# Reading a Nanobody Interface on a DUF4280 Protein

A glycine, with no side chain to shield its backbone, lies in a strand of our target, a DUF4280 domain-containing protein from Eubacteriales. Around it sit a proline, isoleucines and leucines, with lysines at the margins. Our binder is a nanobody. Every structure and outcome here is an unverified prediction from a computer model.

Target sequence: MEKNIRDGAIIYCTLGTCKSKLIIPKEKNARINGEGQAVISDNVVGVNITNFCSCTRSSPPIPCTPLIILKWQLADKKHKIEGELAILDKCILPCLNGGIIKIEKSGQIKE

Starting nanobody: DVQLVESGGGLVQPGGSLRLSCAASESPFRGGIMAWYRQGPGEQRELVAVIASNGVDAYADSVKGRFTISRDNAKNMVYLLMSNLRPEDTAVYYCNRMGGGPWGQGTQVTVSS

Predicted complex (target, then binder):
Amino acid sequence: MEKNIRDGAIIYCTLGTCKSKLIIPKEKNARINGEGQAVISDNVVGVNITNFCSCTRSSPPIPCTPLIILKWQLADKKHKIEGELAILDKCILPCLNGGIIKIEKSGQIKE
Amino acid sequence: DVQLVESGGGLVQPGGSLRLSCAASESPFRGGIMAWYRQGPGEQRELVAVIASNGVDAYADSVKGRFTISRDNAKNMVYLLMSNLRPEDTAVYYCNRMGGGPWGQGTQVTVSS
């Protein structure tokens, strides 16, 4: 059962020490999704992605500074929103510091 | 040249298993996310499986439950164990570091009766 991902989805990094929220700005959301759903280009640090507190790539952990240059991965080719692939709960976002960002909760009312 | 060398491919019957290996010729996989991709005839290279530096993995739906990615960081090796193979899995399989550089030659997997 695949779920579309909306603003406020709960995300985490496999190396992170806290969870975070996926942020879809209202203006961008209205332009791209029309219905508040996330797409694979919603991968921008400082816009869509903040941080996951500390990163355990080091011992002791150091501050999380996500390094993201790829779009969300593992999207279904059939699930598009206005020509761009939708993010689904199975999707992942690689952080080039070695962690994988995953979706825990979709941001939809039913979790 | 620094290259990734894939091996372990071959001809196998449907339902069969293969274990692919990926070795760096001169570079360790140190701290990076490693992945297996595949490319069928006339198709674009597609992501099949990923493994984070700490061993947490993820898979494309088409292979989930049948394929297992793993890594041995001490030996600079990444593996793909493929089980219950189907004709649709026929492709050249490549490993690479996500966000990484040049591709290796790949290893051919052919699933046919």

Numbering runs sequentially along each chain rather than by an antibody scheme. Each step modifies the current lead, the best design so far, and all substitutions are in the binder.

## Step 1

Problem: Is the I33K, S53P variant likely to gain or lose affinity?

Solution: Likely to lose a great deal. Ile33 in CDR1 rests against target Pro94, Gly98 and Ile100, while Ser53 in CDR2 hydrogen-bonds to the target's Gly98 backbone. The variant has no reliable pose. Lysine brings charge to a nonpolar patch and proline lacks a backbone NH, so either could be responsible.

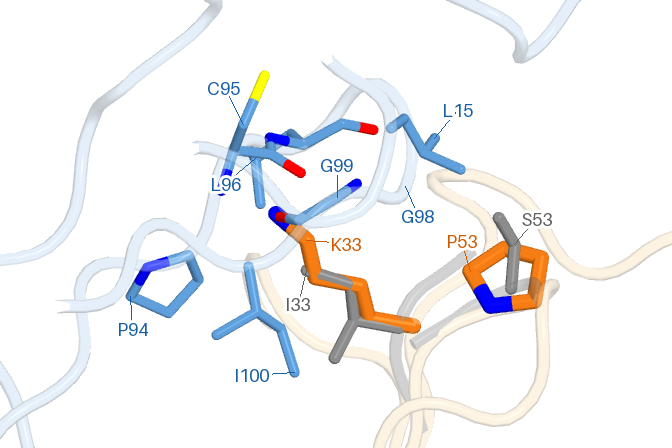
I33K and S53P laid onto the earlier pose near target Pro94, Gly98 and Ile100, with old side chains gray, new ones orange and target residues blue. Here and below, any dashes link polar atoms that lie close in one sampled model; a bond that most other predictions lack is treated as absent in the text.

## Step 2

Problem: True or false: I33R with V50D would outperform the current lead.

Solution: False; it is predicted to fall far behind. Val50 in CDR2 covers target Ile92 and Ile100, beside the patch under Ile33. The variant finds no convincing placement, plausibly because burying charges there costs them their water.

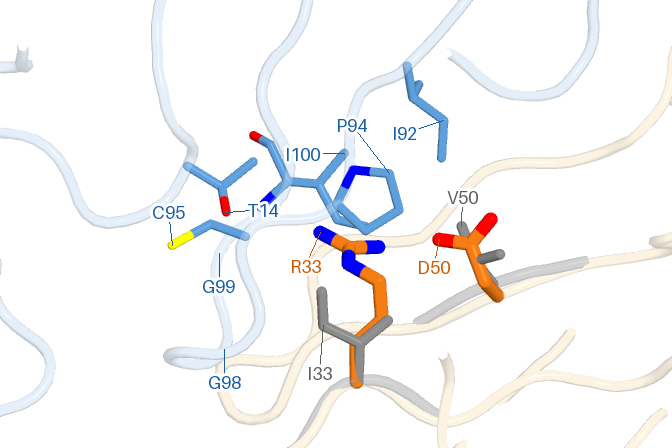
I33R and V50D laid onto the earlier pose near target Ile92, Pro94 and Ile100.

## Step 3

Problem: Is binding lost with V56E?

Solution: No, the model preserves it. Glutamate leans on target Thr14 as this CDR2 valine does, though binder Ser53 loses some packing against target Gly98. The position is probably exposed enough to tolerate charge. The lead stands.

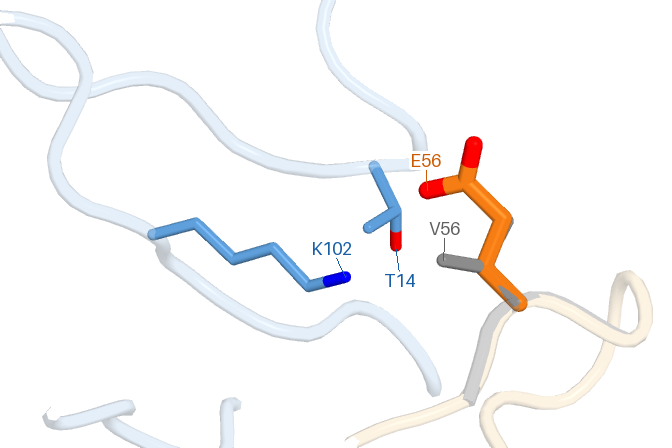
V56E beside target Thr14 and Lys102.

## Step 4

Problem: Which direction does binding move with G99S?

Solution: Upward, in the prediction, and this variant becomes the lead. The CDR3 glycine grazes target Leu70 and Leu96; serine grazes Ile69 and Leu96, while binder Ile33 slips off target Ile100. These contacts do not explain the gain, though serine may steady the loop.

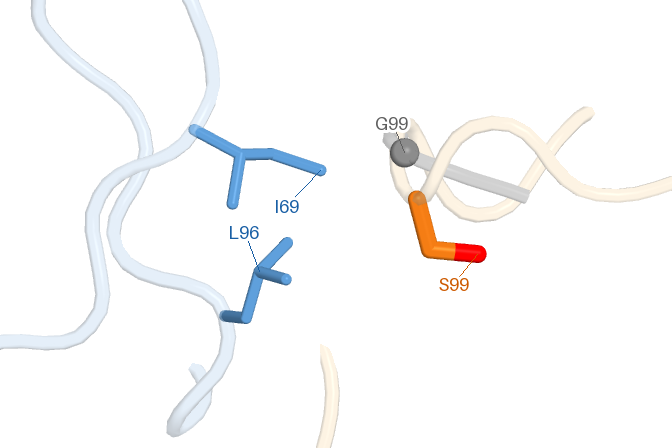
G99S near target Ile69 and Leu96.

## Step 5

Problem: Should we expect I51V to gain or lose affinity?

Solution: Expect a loss. Ile51 in CDR2 only brushes target Ile100, and valine makes no lasting contact. Binder Ala58 gains packing against target Ile92, but Ser53 loosens against Gly98. Perhaps Ile51 supports the loop from within.

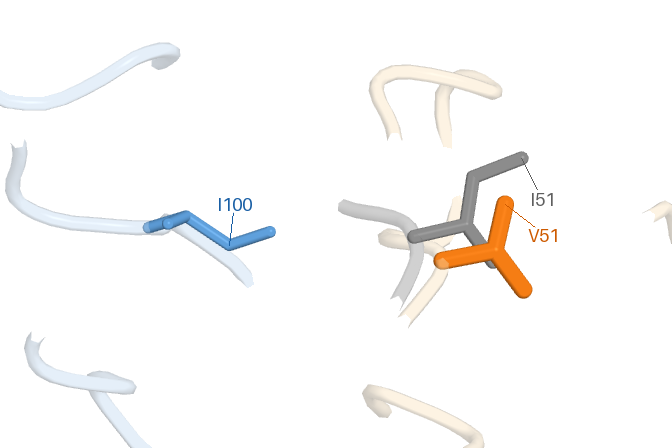
I51V near target Ile100.

## Step 6

Problem: True or false: I51N with N54R would beat the current lead.

Solution: False; the two tie in the model, so the lead stays. Asn51 has no steady target contact. In CDR2, Arg54 keeps the contact of Asn54 with target Leu15 but trades a backbone hydrogen bond at target Thr14 for one at Thr56. Binder Ser53 gains target Leu15, and binder Asp57 loses its bond to target Lys102. Gains and losses may cancel.

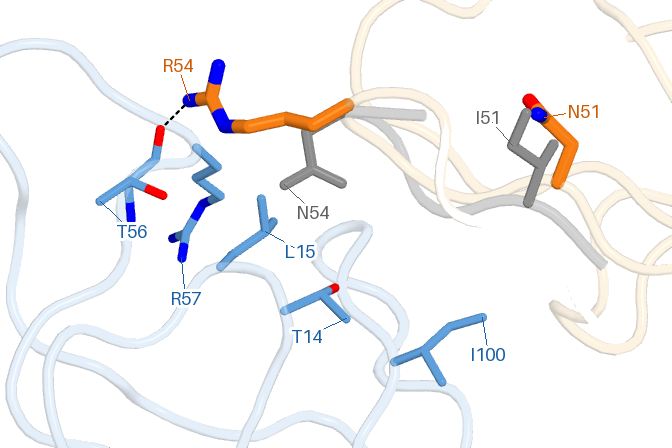
I51N and N54R with target Thr14, Leu15, Thr56 and Ile100.

## Step 7

Problem: Is binding lost with A52V and S53N?

Solution: Yes, predicted binding declines sharply. Ala52 in CDR2 sits against target Ile100, next to the bonds from Ser53 to target Gly98. The variant has no trustworthy pose. Extra bulk may crowd this close approach, but we cannot separate the two substitutions.

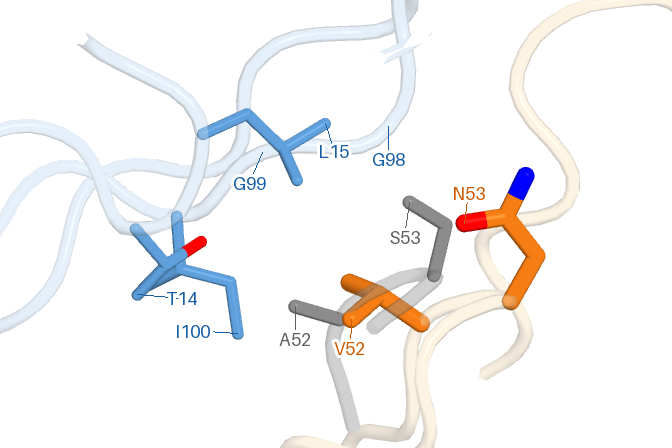
A52V and S53N near target Gly98 and Ile100.

## Step 8

Problem: Which way does N54S move binding?

Solution: Downward, by prediction. The shorter serine gives up the hold of Asn54 on target Thr14 and Leu15. Neighbouring Ser53 also releases target Gly98, whose backbone pairs with binder Gly31 instead. Asn54 apparently helps seat CDR2.

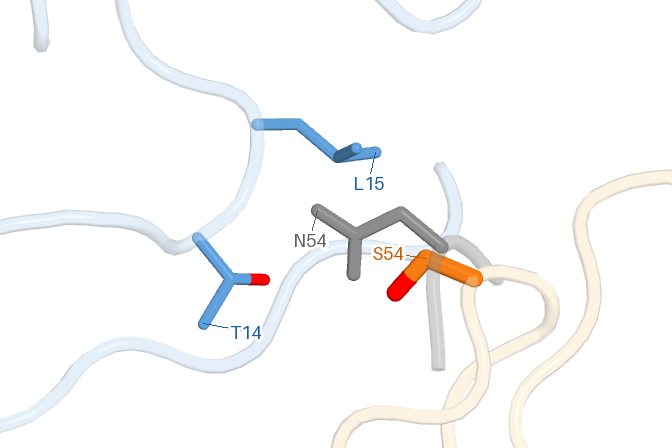
N54S near target Thr14 and Leu15.

## Step 9

Problem: Is the I33V variant likely to gain or lose affinity?

Solution: Likely to gain, and it becomes the lead. Ile33 currently meets target Pro94 and Gly98; valine keeps both and adds target Gly99 and Ile100. Being one carbon smaller, it presumably settles closer to the flat surface that the glycines provide.

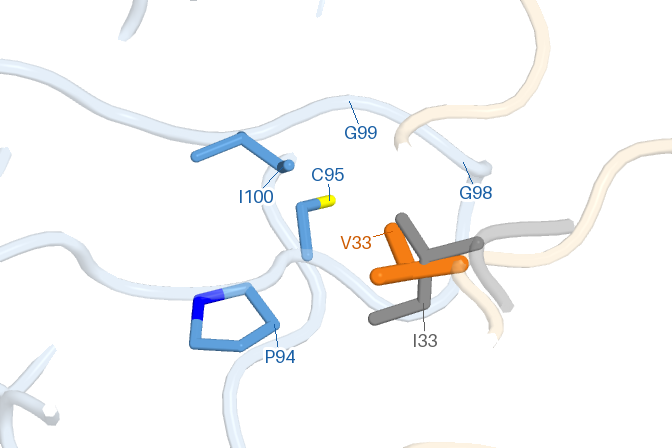
I33V against target Pro94, Gly98, Gly99 and Ile100.

## Step 10

Problem: True or false: G31S would outperform the current lead.

Solution: False; a tie is predicted, and we keep glycine. In the lead, Gly31 of CDR1 shares a backbone hydrogen bond with target Gly98, whereas serine merely skims Asn97 and Gly98. That bond seems dispensable.

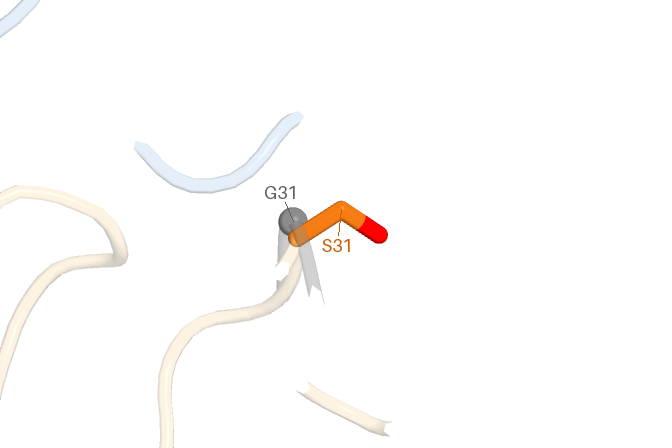
G31S, with no target residue close enough to draw.

## Step 11

Problem: Is binding lost with A58D and S99K?

Solution: No, the model shows a gain, and both substitutions enter the lead. Ala58 in CDR2 hardly reaches target Leu74 and Ile92, but aspartate forms a salt bridge with target Lys102. Lys99 in CDR3 turns a glancing contact with target Leu96 into real packing, presumably through its hydrocarbon stem. Binder Asp61 loses packing against target Lys90. Either substitution, or both, may supply the gain.

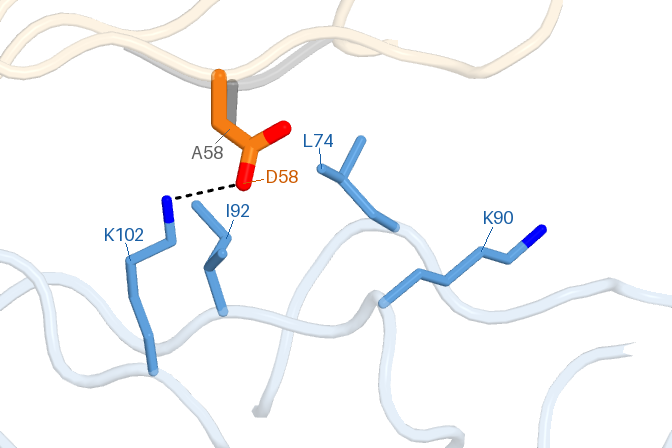
A58D with target Leu74, Lys90, Ile92 and Lys102.

## Step 12

Problem: Which direction does binding move with I51F?

Solution: Downward, according to the model. Both side chains only graze target Ile100, so contacts offer no explanation. The aromatic ring may fit poorly within the nanobody.

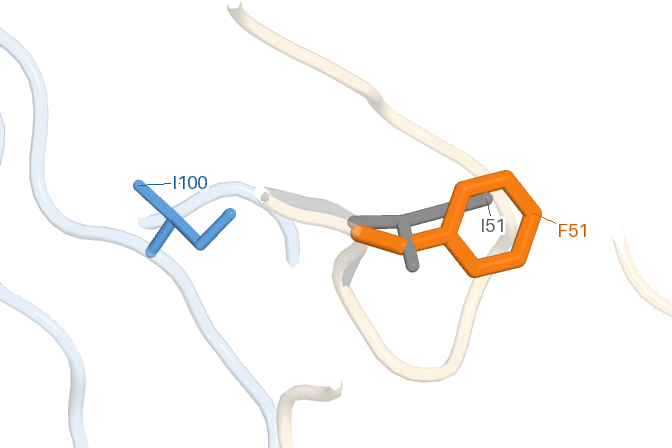
I51F near target Ile100.

## Step 13

Problem: Should I51V with S53R gain or lose predicted affinity?

Solution: Likely neither, and the lead is unchanged. Val51 still brushes target Ile100. Arg53 loses the serine's side-chain bond to target Gly98 but keeps the backbone pairing, contacts target Leu15 and Arg57, and hydrogen-bonds to the latter's backbone. Binder Lys99 leaves target Leu96. Since I51V alone hurt an earlier lead, arginine may be compensating.

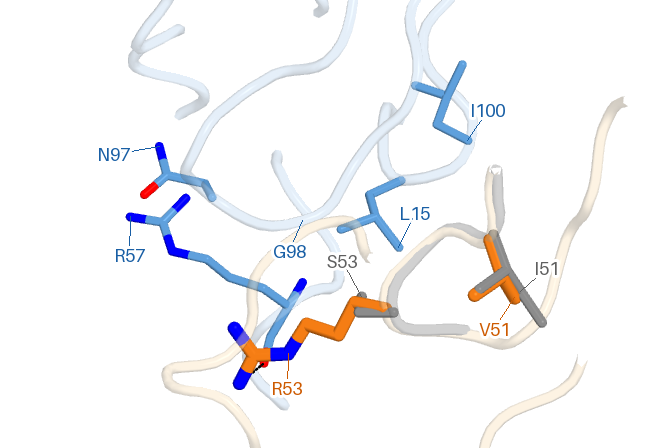
I51V and S53R with target Leu15, Arg57, Gly98 and Ile100.

## Step 14

Problem: True or false: D58Y with M98K would outperform the current lead.

Solution: False; it is expected to underperform badly. Tyrosine cannot keep the salt bridge to target Lys102, and lysine puts charge where Met98 of CDR3 nestles among target Leu70, Gln73 and Pro94. No dependable pose emerges, and either change might be the cause.

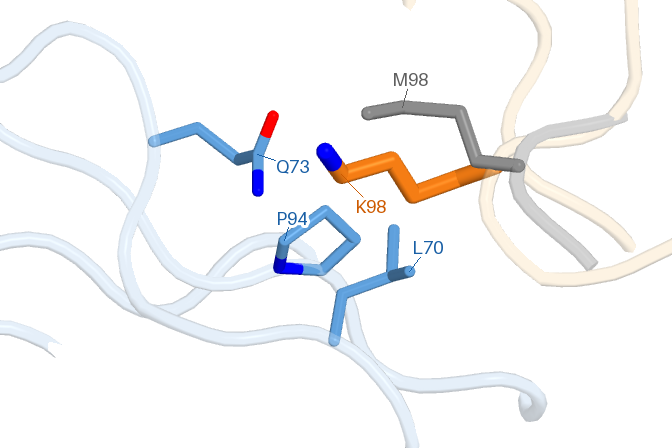
M98K laid onto the earlier pose near target Leu70, Gln73 and Pro94.

## Step 15

Problem: Is binding lost with V33E?

Solution: Yes, it declines steeply in the model. Valine's contacts with target Pro94, Gly98, Gly99 and Ile100 give way to an uncertain pose. This substitution comes alone and, together with the lysine and arginine variants, suggests that the patch rejects long, charged side chains of either sign.

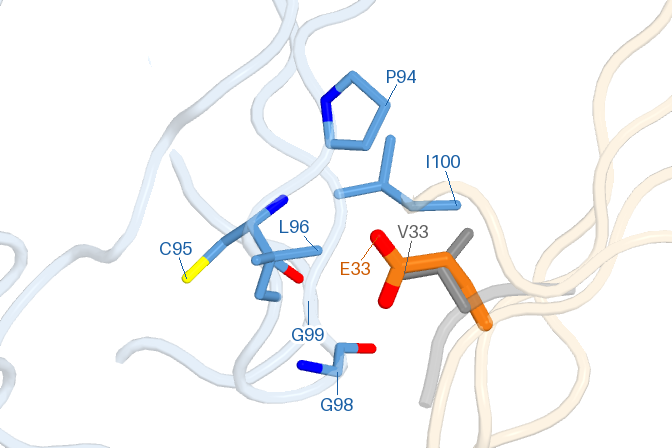
V33E near target Pro94, Gly98, Gly99 and Ile100.

## Step 16

Problem: Which way does I51D move binding?

Solution: Far downward, by prediction. Aspartate loses the light contact with target Ile100, and binder Val33 loses its packing there too. A charge at a probably inward-facing position may distort the binding surface.

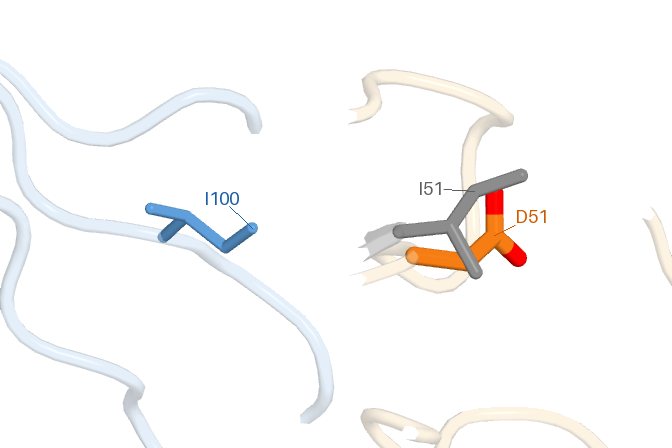
I51D near target Ile100.

## Step 17

Problem: Is the Y59G variant likely to gain or lose affinity?

Solution: Likely neither, so tyrosine stays. With or without its ring, this CDR2 residue only skims target Leu74, suggesting that the side chain adds little to the interface.

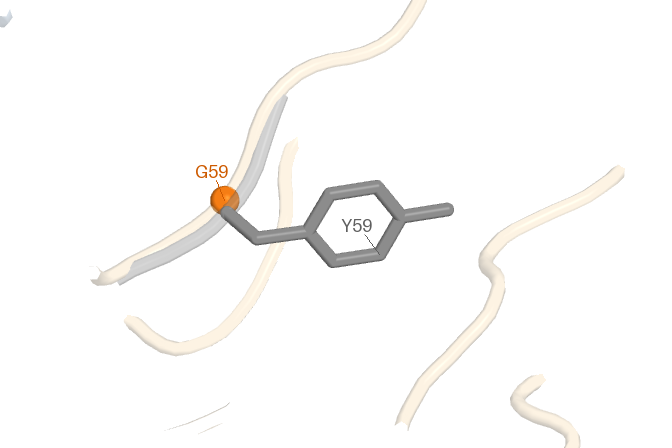
Y59G, with no target residue close enough to draw.

## Step 18

Problem: True or false: N54M would outperform the current lead.

Solution: False; it is predicted to underperform. Methionine keeps the contact with target Leu15 but cannot donate the hydrogen bond to the Thr14 backbone. A side chain that reaches a target backbone seems to matter, since serine also falls short while arginine, in a tied pair, finds another partner.

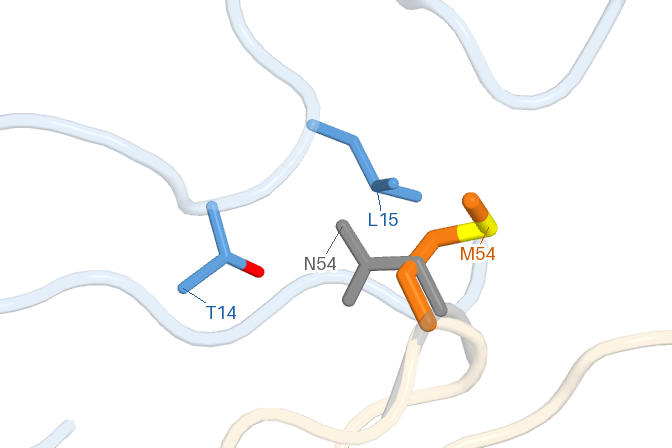
N54M beside target Thr14 and Leu15.

## What the target wants

The best design comes from step 11 and carries I33V, A58D and G99K, the last by way of serine. Its predicted binding is far better than the start's, with a confidently modelled interface.

Final nanobody: DVQLVESGGGLVQPGGSLRLSCAASESPFRGGVMAWYRQGPGEQRELVAVIASNGVDDYADSVKGRFTISRDNAKNMVYLLMSNLRPEDTAVYYCNRMKGGPWGQGTQVTVSS

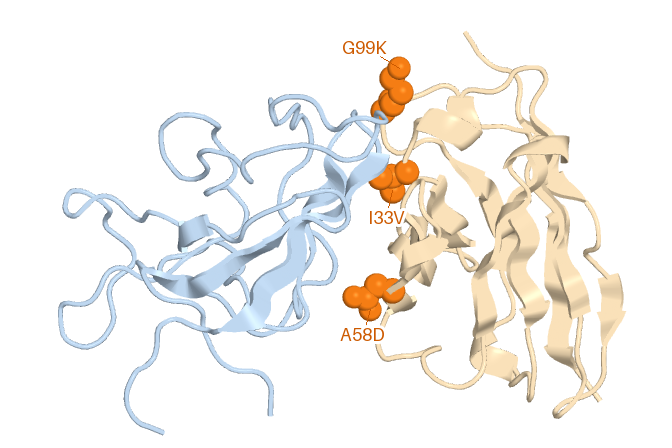
The final complex, with the target pale blue, the binder pale orange and side chains that differ from the start as orange spheres.

The predictions favor a compact, nonpolar centre. Binder Val33, Val50 and Ala52 cover the target surface formed by Ile92, Pro94, Gly98, Gly99 and Ile100. Binder Met98 lies against target Leu70, Gln73 and Pro94, and framework Leu47 against Gln73 and Leu74.

Around that centre, they favor hydrogen bonds to the target's backbone, from binder Ser53 to Gly98 and from binder Asn54 to Thr14. Charge suits the rim, where binder Asp58 and Asp61 pair with target Lys102 and Lys90, and binder Lys99 rests against target Leu96. Binder positions 31, 56 and 59 tolerate the changes tried.

Keep isoleucine at binder position 51 despite its slight contact, and avoid charge at 33 or losing the hydrogen bond at 54. Be wary of charge at 50 or 98, extra bulk at 52, and proline or asparagine at 53, though the evidence against these comes only from paired substitutions.